Nanobody variants against an Hpt domain-containing protein

The target is a bacterial Hpt domain-containing protein.

Target sequence: MAYDPGTLEAALSAAVGSDLALIAELRRAFMESAERQLDLLSRARCDANWTMAALKLKGLCASFGVNSVMDLADEALESAPGDPVILRRIRDAIALVEGETRD

Starting nanobody, numbered sequentially rather than by an antibody scheme: EVQLVESGGGLVQPGGSLTLSCAASGFVSGLDVMAWYRQAPGKKRELVAYITRGGSTSYMDSVKGRFTISRDNAKNSVYLQMNSLRAEDTAVYYCARYVMDRATLKLEVHWGQGTLVTVSS

Predicted starting complex, target first:
């Protein structure tokens, strides 16, 4: 399968250059943080926790240039806490980002 | 505010050694990668080495075995020990810090002003 650099890889390469080891390190930090915020979002039981997790996910994605997940985090801010539709869409979008740089 | 101050550059003969230092300000609770880049005249800036908070390192191929990156987390400083210097190592060396604080989750990169290393006979 030909390599298809996703938006995350392209944004990281533009920011830090073409060193694959450093890109991988930053990508790992992004993925760990995004999955943590998704977990916190999925467990949120009140408006404050839901809003905080969504805002942190949005900020994380904005700083790494991951617009697809960033836009979904914005939608989550307009959704009721625990909305299963937006949670699934965010989970699927994060999984897609993870898969964009695999062979 | 995170700031970086490099020092240790200078003129050295081929085969010589120099130690570059970079002092960083500001504590970061999450991602904290410190790196050395260099830019020779007419060339693109290139990553020389980096070191993570936990001490994992990576080097460009041409400096492996000659350069050693290290950090002192208590002093918030990173060092580049350069041995067996060659003319092609002549460049302005920049310290860089990639940080993502656990509270904000925003990736930031900070650069020093650079320190010149000249390897010449």
């Amino acid at each position: 399968m030909a390599y298809d650099p996703g938006t995350l890889e392209a944004a990281l390469s533009a920011a830090v250059g073409s060193d694959l080891a450093l890109i991988a390190e930053l990508r790992r930090a992004f993925m760990e943080s995004a999955e943590r915020q998704l977990d916190l979002l999925s467990r949120a039981r009140c408006d404050a926790n839901w809003t905080m997790a969504a805002l942190k996910l949005k900020g994380l994605c904005a700083s790494f240039g991951v617009n697809s997940v960033m836009d979904l985090a914005d939608e989550a801010l307009e959704s009721a806490p625990g909305d299963p539709v937006i949670l699934r869409r965010i989970r699927d979008a994060i999984a897609l980002v993870e898969g964009e740089t695999r062979d | 505010e995170v700031q970086l101050v490099e020092s240790g550059g200078g003129l050295v003969q081929p085969g010589g050694s120099l130690t570059l230092s970079c002092a960083a300000s500001g504590f970061v609770s999450g991602l904290d990668v410190m790196a050395w880049y260099r830019q020779a005249p007419g060339k693109k800036r290139e990553l020389v080495a980096y070191i993570t908070r936990g001490g994992s390192t990576s080097y460009m191929d041409s400096v492996k075995g000659r350069f050693t990156i290290s950090r002192d987390n208590a002093k918030n400083s990173v060092y580049l020990q350069m041995n067996s210097l060659r003319a092609e190592d002549t460049a302005v060396y920049y310290c860089a810090r990639y940080v993502m604080d656990r509270a904000t989750l925003k990736l930031e990169v900070h650069w020093g002003q650079g320190t010149l290393v000249t390897v010449s006979s």

Nothing here has been measured; structures and outcomes alike are computed predictions.

With Tyr98Phe + Thr104Asp, both in CDR3, the nanobody is predicted to rank above the starting design. Phe98 keeps the tyrosine's contacts with the target's Val16, Leu22 and Leu26, a nonpolar patch that plausibly has little use for a hydroxyl. Position 104 makes no lasting contact either way, but nearby the Ala103 backbone gains a hydrogen bond to target Lys56, and Leu105 reaches target Ser33. Neither mutation can take the credit alone, and both go forward in the current lead.

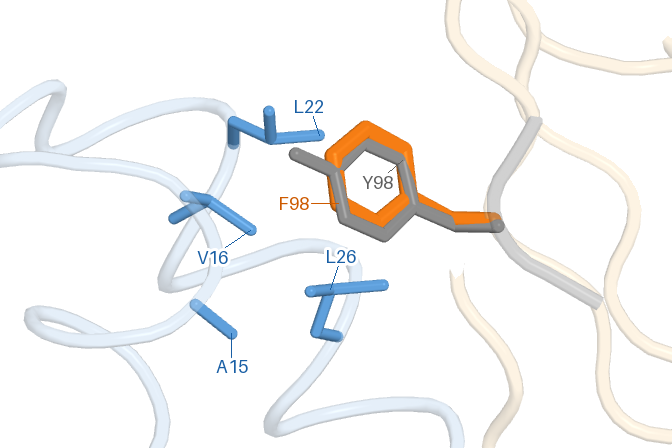
Tyr98Phe, with the old side chain in gray, the new one in orange, and target Ala15, Val16, Leu22 and Leu26 in blue. Dashes in these pictures mark polar contacts in a single prediction; the discussion ignores those that don't recur across predictions.

Predicted binding under Leu31Val is severely impaired. In the current lead, this CDR1 leucine rests against the target's helical Leu26 and Ala29; with valine, the nanobody cannot be placed reliably. The shorter, beta-branched side chain probably fits that surface poorly.

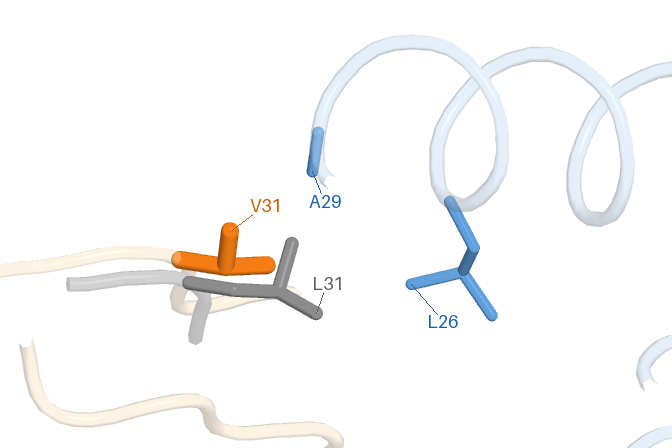
Leu31Val beside target Leu26 and Ala29.

In silico, Tyr50Gly + Met100Arg should lower affinity sharply. Tyr50, in CDR2, lies against target Ala21, Leu22 and Glu25 and hydrogen bonds to the Ala21 backbone, while Met100, in CDR3, meets target Ala29, Leu60 and Phe64. The variant has no well-defined binding mode. Either removing the ring or bringing a charge to a nonpolar patch could be responsible.

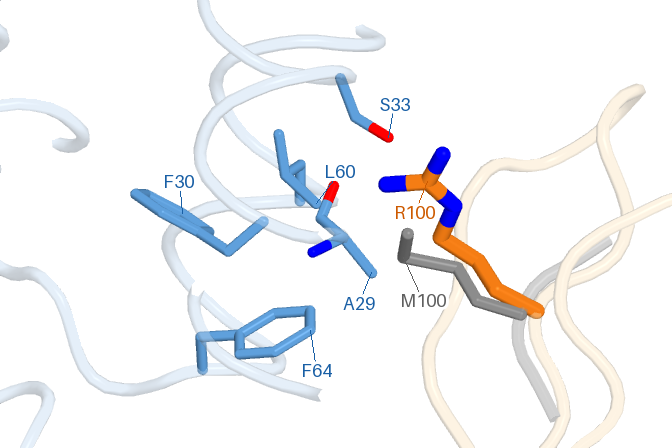
Met100Arg laid onto the earlier design's pose, with target Ala29, Phe30, Ser33, Leu60 and Phe64.

In the Leu31Ala variant, the modelled hold on the target is much weaker. Again no dependable complex emerges. A methyl group presumably cannot replace leucine against target Leu26 and Ala29, which agrees with the valine result.

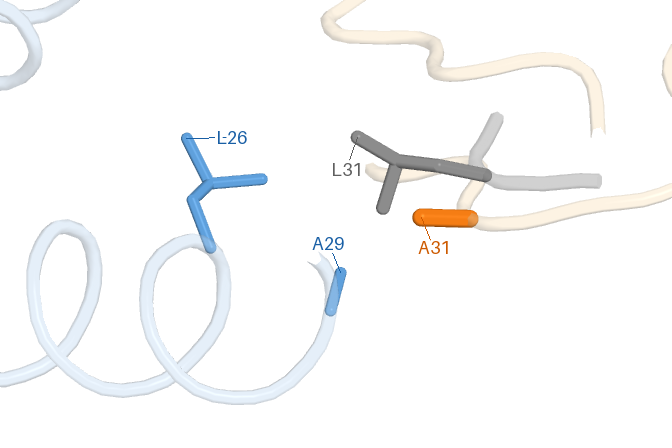
Leu31Ala beside target Leu26 and Ala29.

Bearing Ser58Met, the nanobody is expected to bind less strongly than the current lead. This CDR2 serine only grazes target Ala21, and methionine does no more than brush target Asp19 and Ala21. Such marginal contacts do not explain the loss.

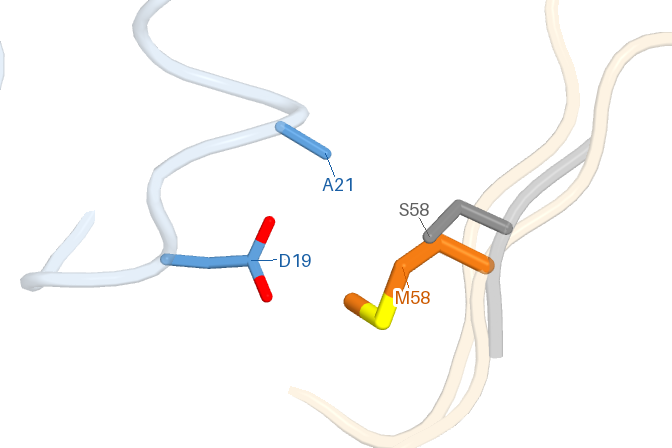
Ser58Met near target Asp19 and Ala21.

With Arg102Gly + Leu105Ile in CDR3, the design is predicted to rank below the current lead. Glycine gives up the arginine's faint contact with target Lys56, and Ile105 keeps target Gln37 and Leu60 while trading Ser33 for Lys56. Elsewhere, Leu31 loses target Leu26 and Met100 loses target Leu60. Added flexibility or beta-branching may unsettle the loop, but the two cannot be separated here.

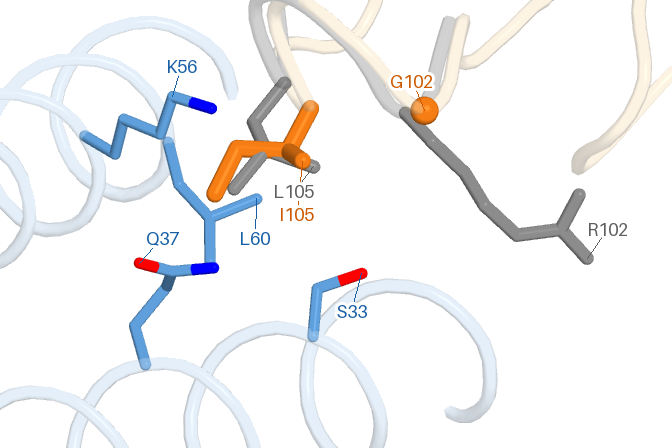
Leu105Ile and Arg102Gly, with target Ser33, Gln37, Lys56 and Leu60.

Computed binding under Tyr50Ala is greatly impaired. Alanine has neither the ring that covers target Ala21, Leu22 and Glu25 nor the hydrogen-bonding hydroxyl, and the nanobody's placement becomes uncertain. Trimming this side chain is therefore damaging even without a second mutation.

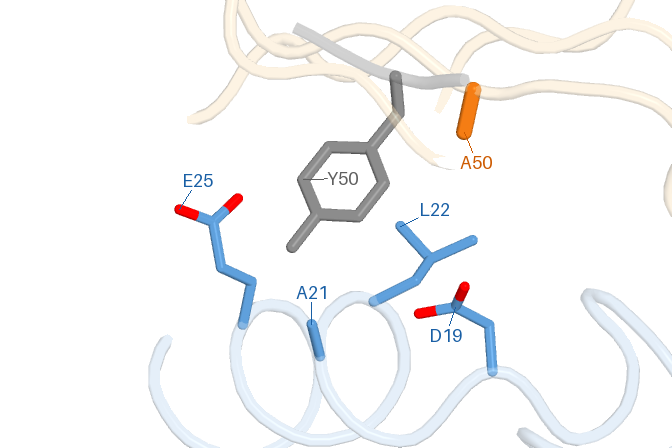
Tyr50Ala facing target Asp19, Ala21, Leu22 and Glu25.

In silico, Leu31Ile + Tyr50Met should cost a great deal of affinity. Both replacements are hydrophobic, yet no convincing arrangement is found. Shape may matter at position 31, against target Leu26 and Ala29, or flexible methionine may be a poor substitute for the ring over target Ala21 and Leu22.

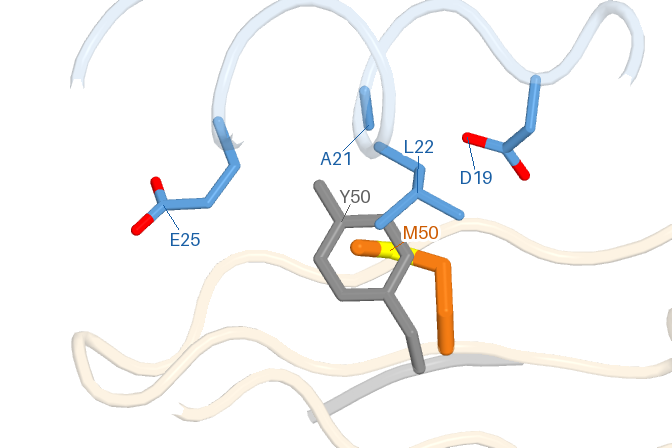
Tyr50Met facing target Asp19, Ala21, Leu22 and Glu25.

In the Leu107Asn variant, the predicted grip on the target is far weaker. This CDR3 leucine leans on target Phe64 while its backbone hydrogen bonds to target Ser63, and the variant has no reliable placement. Asparagine could offer the same backbone bond, so the likelier problem is a polar amide where the aromatic ring had a nonpolar partner.

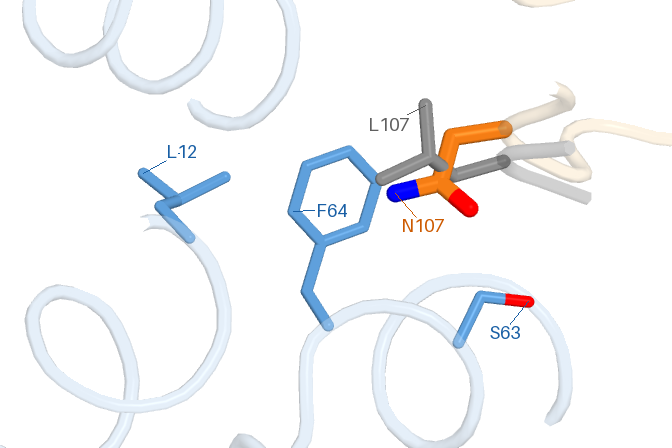
Leu107Asn near target Leu12, Ser63 and Phe64.

Bearing Tyr50Leu, the nanobody is expected to bind about as strongly as the current lead. Leucine still covers target Ala21 and Leu22, though it drops the hydrogen bond and the contact with target Glu25. In the framework, Tyr37 loses its bond to the target's Val16 backbone and Leu47 loses target Leu22. Set beside alanine, this suggests that well-fitted nonpolar bulk matters more at position 50 than the hydroxyl. The current lead keeps its tyrosine.

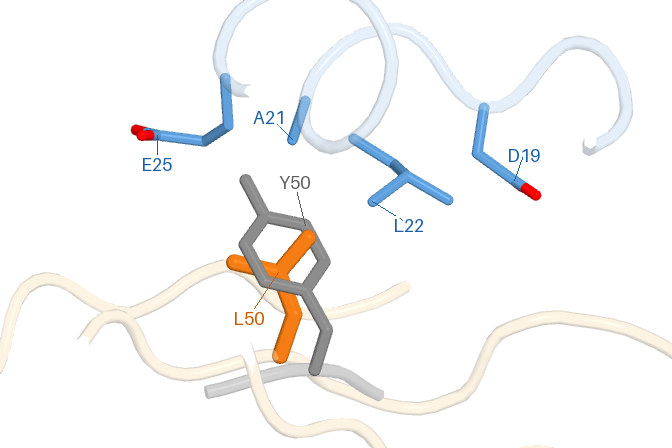
Tyr50Leu facing target Asp19, Ala21, Leu22 and Glu25.

With Ser58Asn + Lys106Ser, the design is predicted to fall far below the current lead. Ser58 only skims target Ala21, and Lys106, in CDR3, only skims target Ser63, yet the variant yields no trustworthy complex. The old contacts do not account for so large an effect.

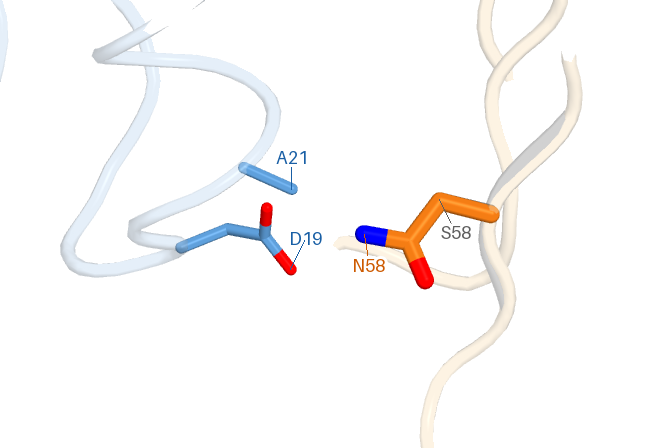
Ser58Asn laid onto the earlier design's pose, with target Asp19 and Ala21.

Modelled binding under Thr52Lys + Met100Tyr is impaired. Locally both look reasonable: Lys52, in CDR2, adds a salt bridge to the threonine's contact with target Glu25, and Tyr100 keeps target Ala29, Leu60 and Phe64 while hydrogen bonding to target Ser33. However, Leu31 slips from target Ala29 to Glu25, Leu47 leaves target Leu22, and Tyr50 loses its bond to the target's Ala21 backbone. Accommodating the larger side chains may cost more than their new bonds return.

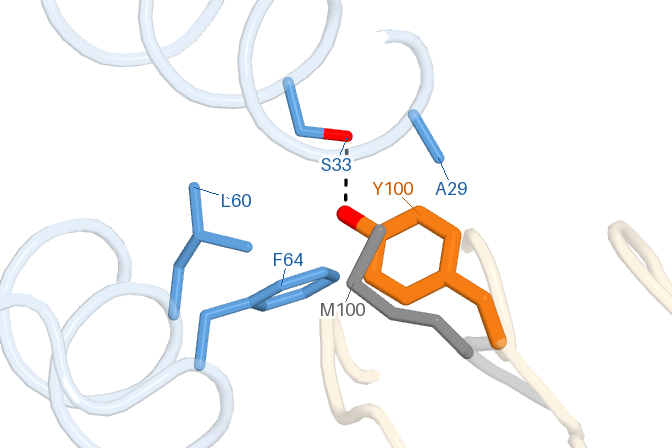
Met100Tyr among target Ala29, Ser33, Leu60 and Phe64.

In silico, Tyr50Trp + Arg102Gln should raise affinity. Tryptophan retains target Ala21 and Leu22, gives up Glu25, and hydrogen bonds to target Asp19 instead of the Ala21 backbone. The indole thus offers both a broad nonpolar face and a donor suited to a carboxylate. Gln102 lightly touches target Lys56, as arginine did, and also target Arg36, so removing its positive charge may ease repulsion. Either mutation could drive the gain, and both enter the current lead.

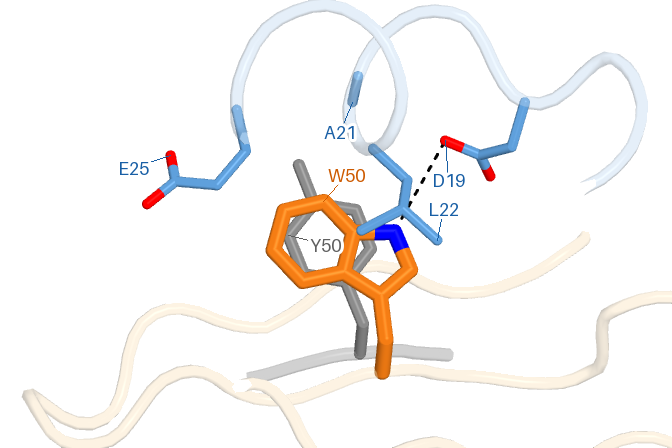
Tyr50Trp facing target Asp19, Ala21, Leu22 and Glu25.

In the Trp50Gly variant, the computed hold is weaker. Glycine loses target Asp19 and Ala21 and scarcely reaches Leu22. Tyr37 moves its hydrogen bond from the target's Val16 backbone to that of Ala15, while Phe98 picks up target Ala15 and Leu31 picks up target Glu25. These adjustments apparently fail to make up for the missing indole.

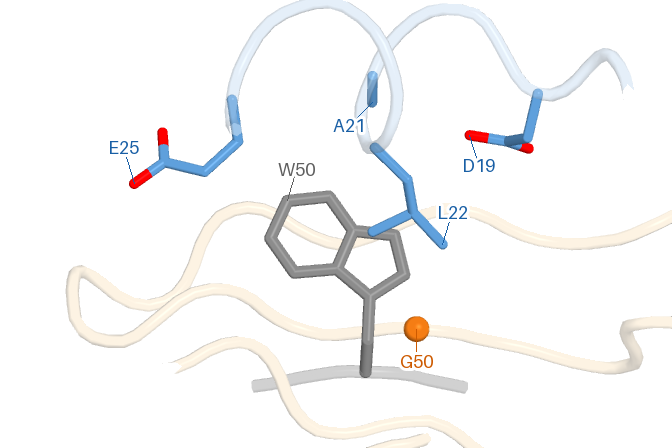
Trp50Gly facing target Asp19, Ala21, Leu22 and Glu25.

Bearing Lys106Tyr, the nanobody is predicted to bind much more strongly. In the current lead the lysine sits against target Gly59, whereas tyrosine lies among target Gln37, Lys56 and Leu60 and hydrogen bonds to the backbone of the latter two. A neutral ring with a polar tip plausibly suits this helical surface better than a positive charge near target Lys56.

The whole nanobody also shifts. Tyr37 settles against target Val16, Trp50 against target Asp19, and Ser58 gains a hydrogen bond to that aspartate. Contacts are lost between Leu31 and target Ala29, Met100 and target Phe64, and the Leu105 side chain and target Ser33. This single mutation is carried into the current lead.

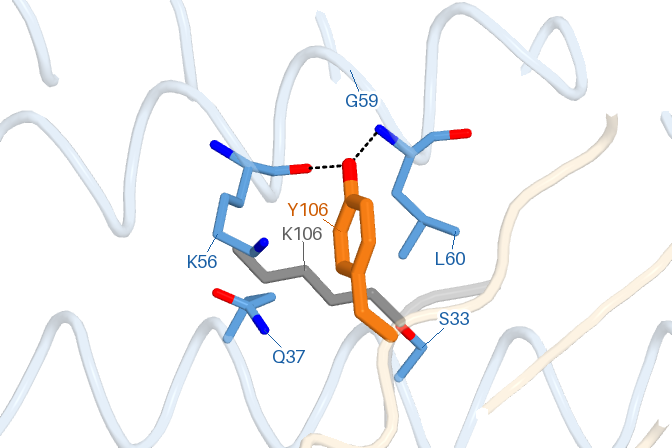
Lys106Tyr, with the old binder laid onto the new pose, among target Ser33, Gln37, Lys56, Gly59 and Leu60.

With Leu105Thr + Val109Thr in CDR3, the design is expected to rank below the current lead. Leu105 lies along target Arg36 with its backbone bonded to target Ser33; Thr105 instead makes a backbone-to-backbone hydrogen bond with target Leu60. Thr109 loses the valine's contact with target Phe64. The nanobody moves again, returning Leu31 to target Leu26 and Ala29 and Met100 to target Phe64, but drawing Phe98 off target Leu26 and Phe64 and loosening Trp50 against target Asp19. Nonpolar character at one or both positions probably supports the lead's orientation.

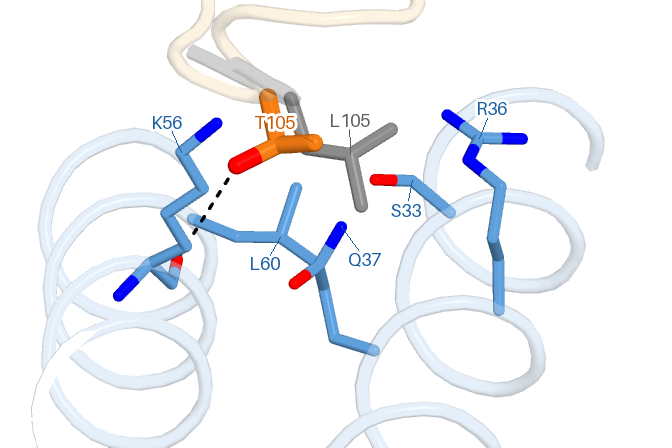
Leu105Thr, with the old binder laid onto the new pose, among target Ser33, Arg36, Gln37, Lys56 and Leu60.

Predicted binding under Tyr106Ala + Val109Ile is heavily impaired. Alanine forfeits the tyrosine's close fit and hydrogen bonds, merely grazing target Ser33 and Gln37. Ile109 keeps target Phe64 and adds Ser63, and the Ala103 backbone bonds to target Arg36, but Phe98 loses target Phe64. The missing ring is the most obvious suspect, although the isoleucine may contribute.

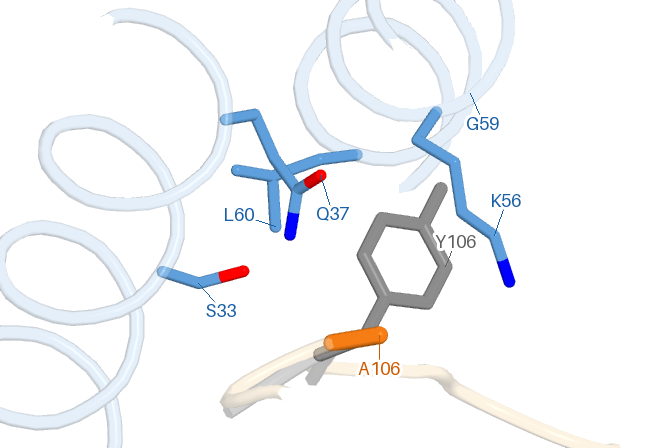
Tyr106Ala among target Ser33, Gln37, Lys56, Gly59 and Leu60.

The best design of the series carries Tyr50Trp + Tyr98Phe + Arg102Gln + Thr104Asp + Lys106Tyr. It is predicted to rank far above the start, and its interface is modelled with confidence.

Final sequence: EVQLVESGGGLVQPGGSLTLSCAASGFVSGLDVMAWYRQAPGKKRELVAWITRGGSTSYMDSVKGRFTISRDNAKNSVYLQMNSLRAEDTAVYYCARFVMDQADLYLEVHWGQGTLVTVSS

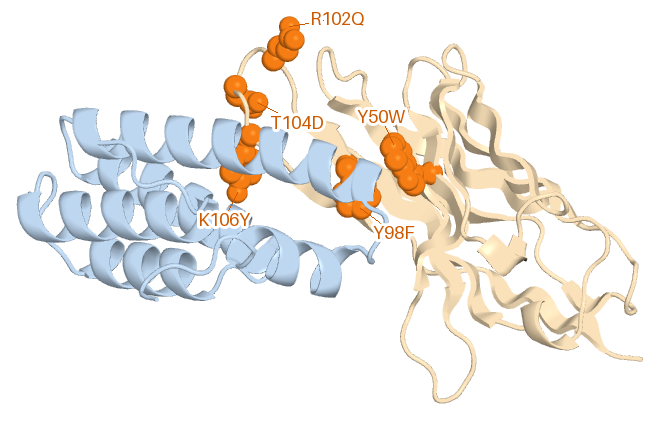
The final complex, with the target in pale blue, the nanobody in pale orange, and side chains that differ from the start as orange spheres.

The predictions favor a binder that covers the nonpolar faces of the target's helices with aromatic and aliphatic side chains, mostly from CDR3. The clearest preference is for tyrosine at 106, with its ring against target Gln37, Lys56 and Leu60 and hydrogen bonds to the target backbone. Around it the favored side chains are hydrophobic: Leu107 against target Ala29, Phe30, Leu60 and Phe64; Phe98 against target Val16, Leu26 and Phe64; Val109 against target Phe64; Met100 along target Ala29 and Glu32; and Leu105 along target Arg36. The backbones of Leu105 and Leu107 also bond to target Ser33.

Position 50 appears to need a sizeable, well-fitted hydrophobe over target Ala21 and Leu22. Leucine and tyrosine serve about equally, and the best design has tryptophan, which joins Ser58 in bonding to target Asp19. Framework Tyr37 and Leu47 complete this side against target Val16 and Asp19. Neutral Gln102 and acidic Asp104 suit the chemistry of a loop near target Arg36 and Lys56, though neither is tested alone.

The predictions disfavor small residues at 50, asparagine at 107, methionine at 58 and, on the evidence of paired mutations, small residues at 106 and threonines at 105 and 109. Leucine remains the safest choice at 31, although its replacements are tested only before the shift that takes it out of steady contact. An added salt bridge or hydrogen bond is not favored when the surrounding fit suffers for it.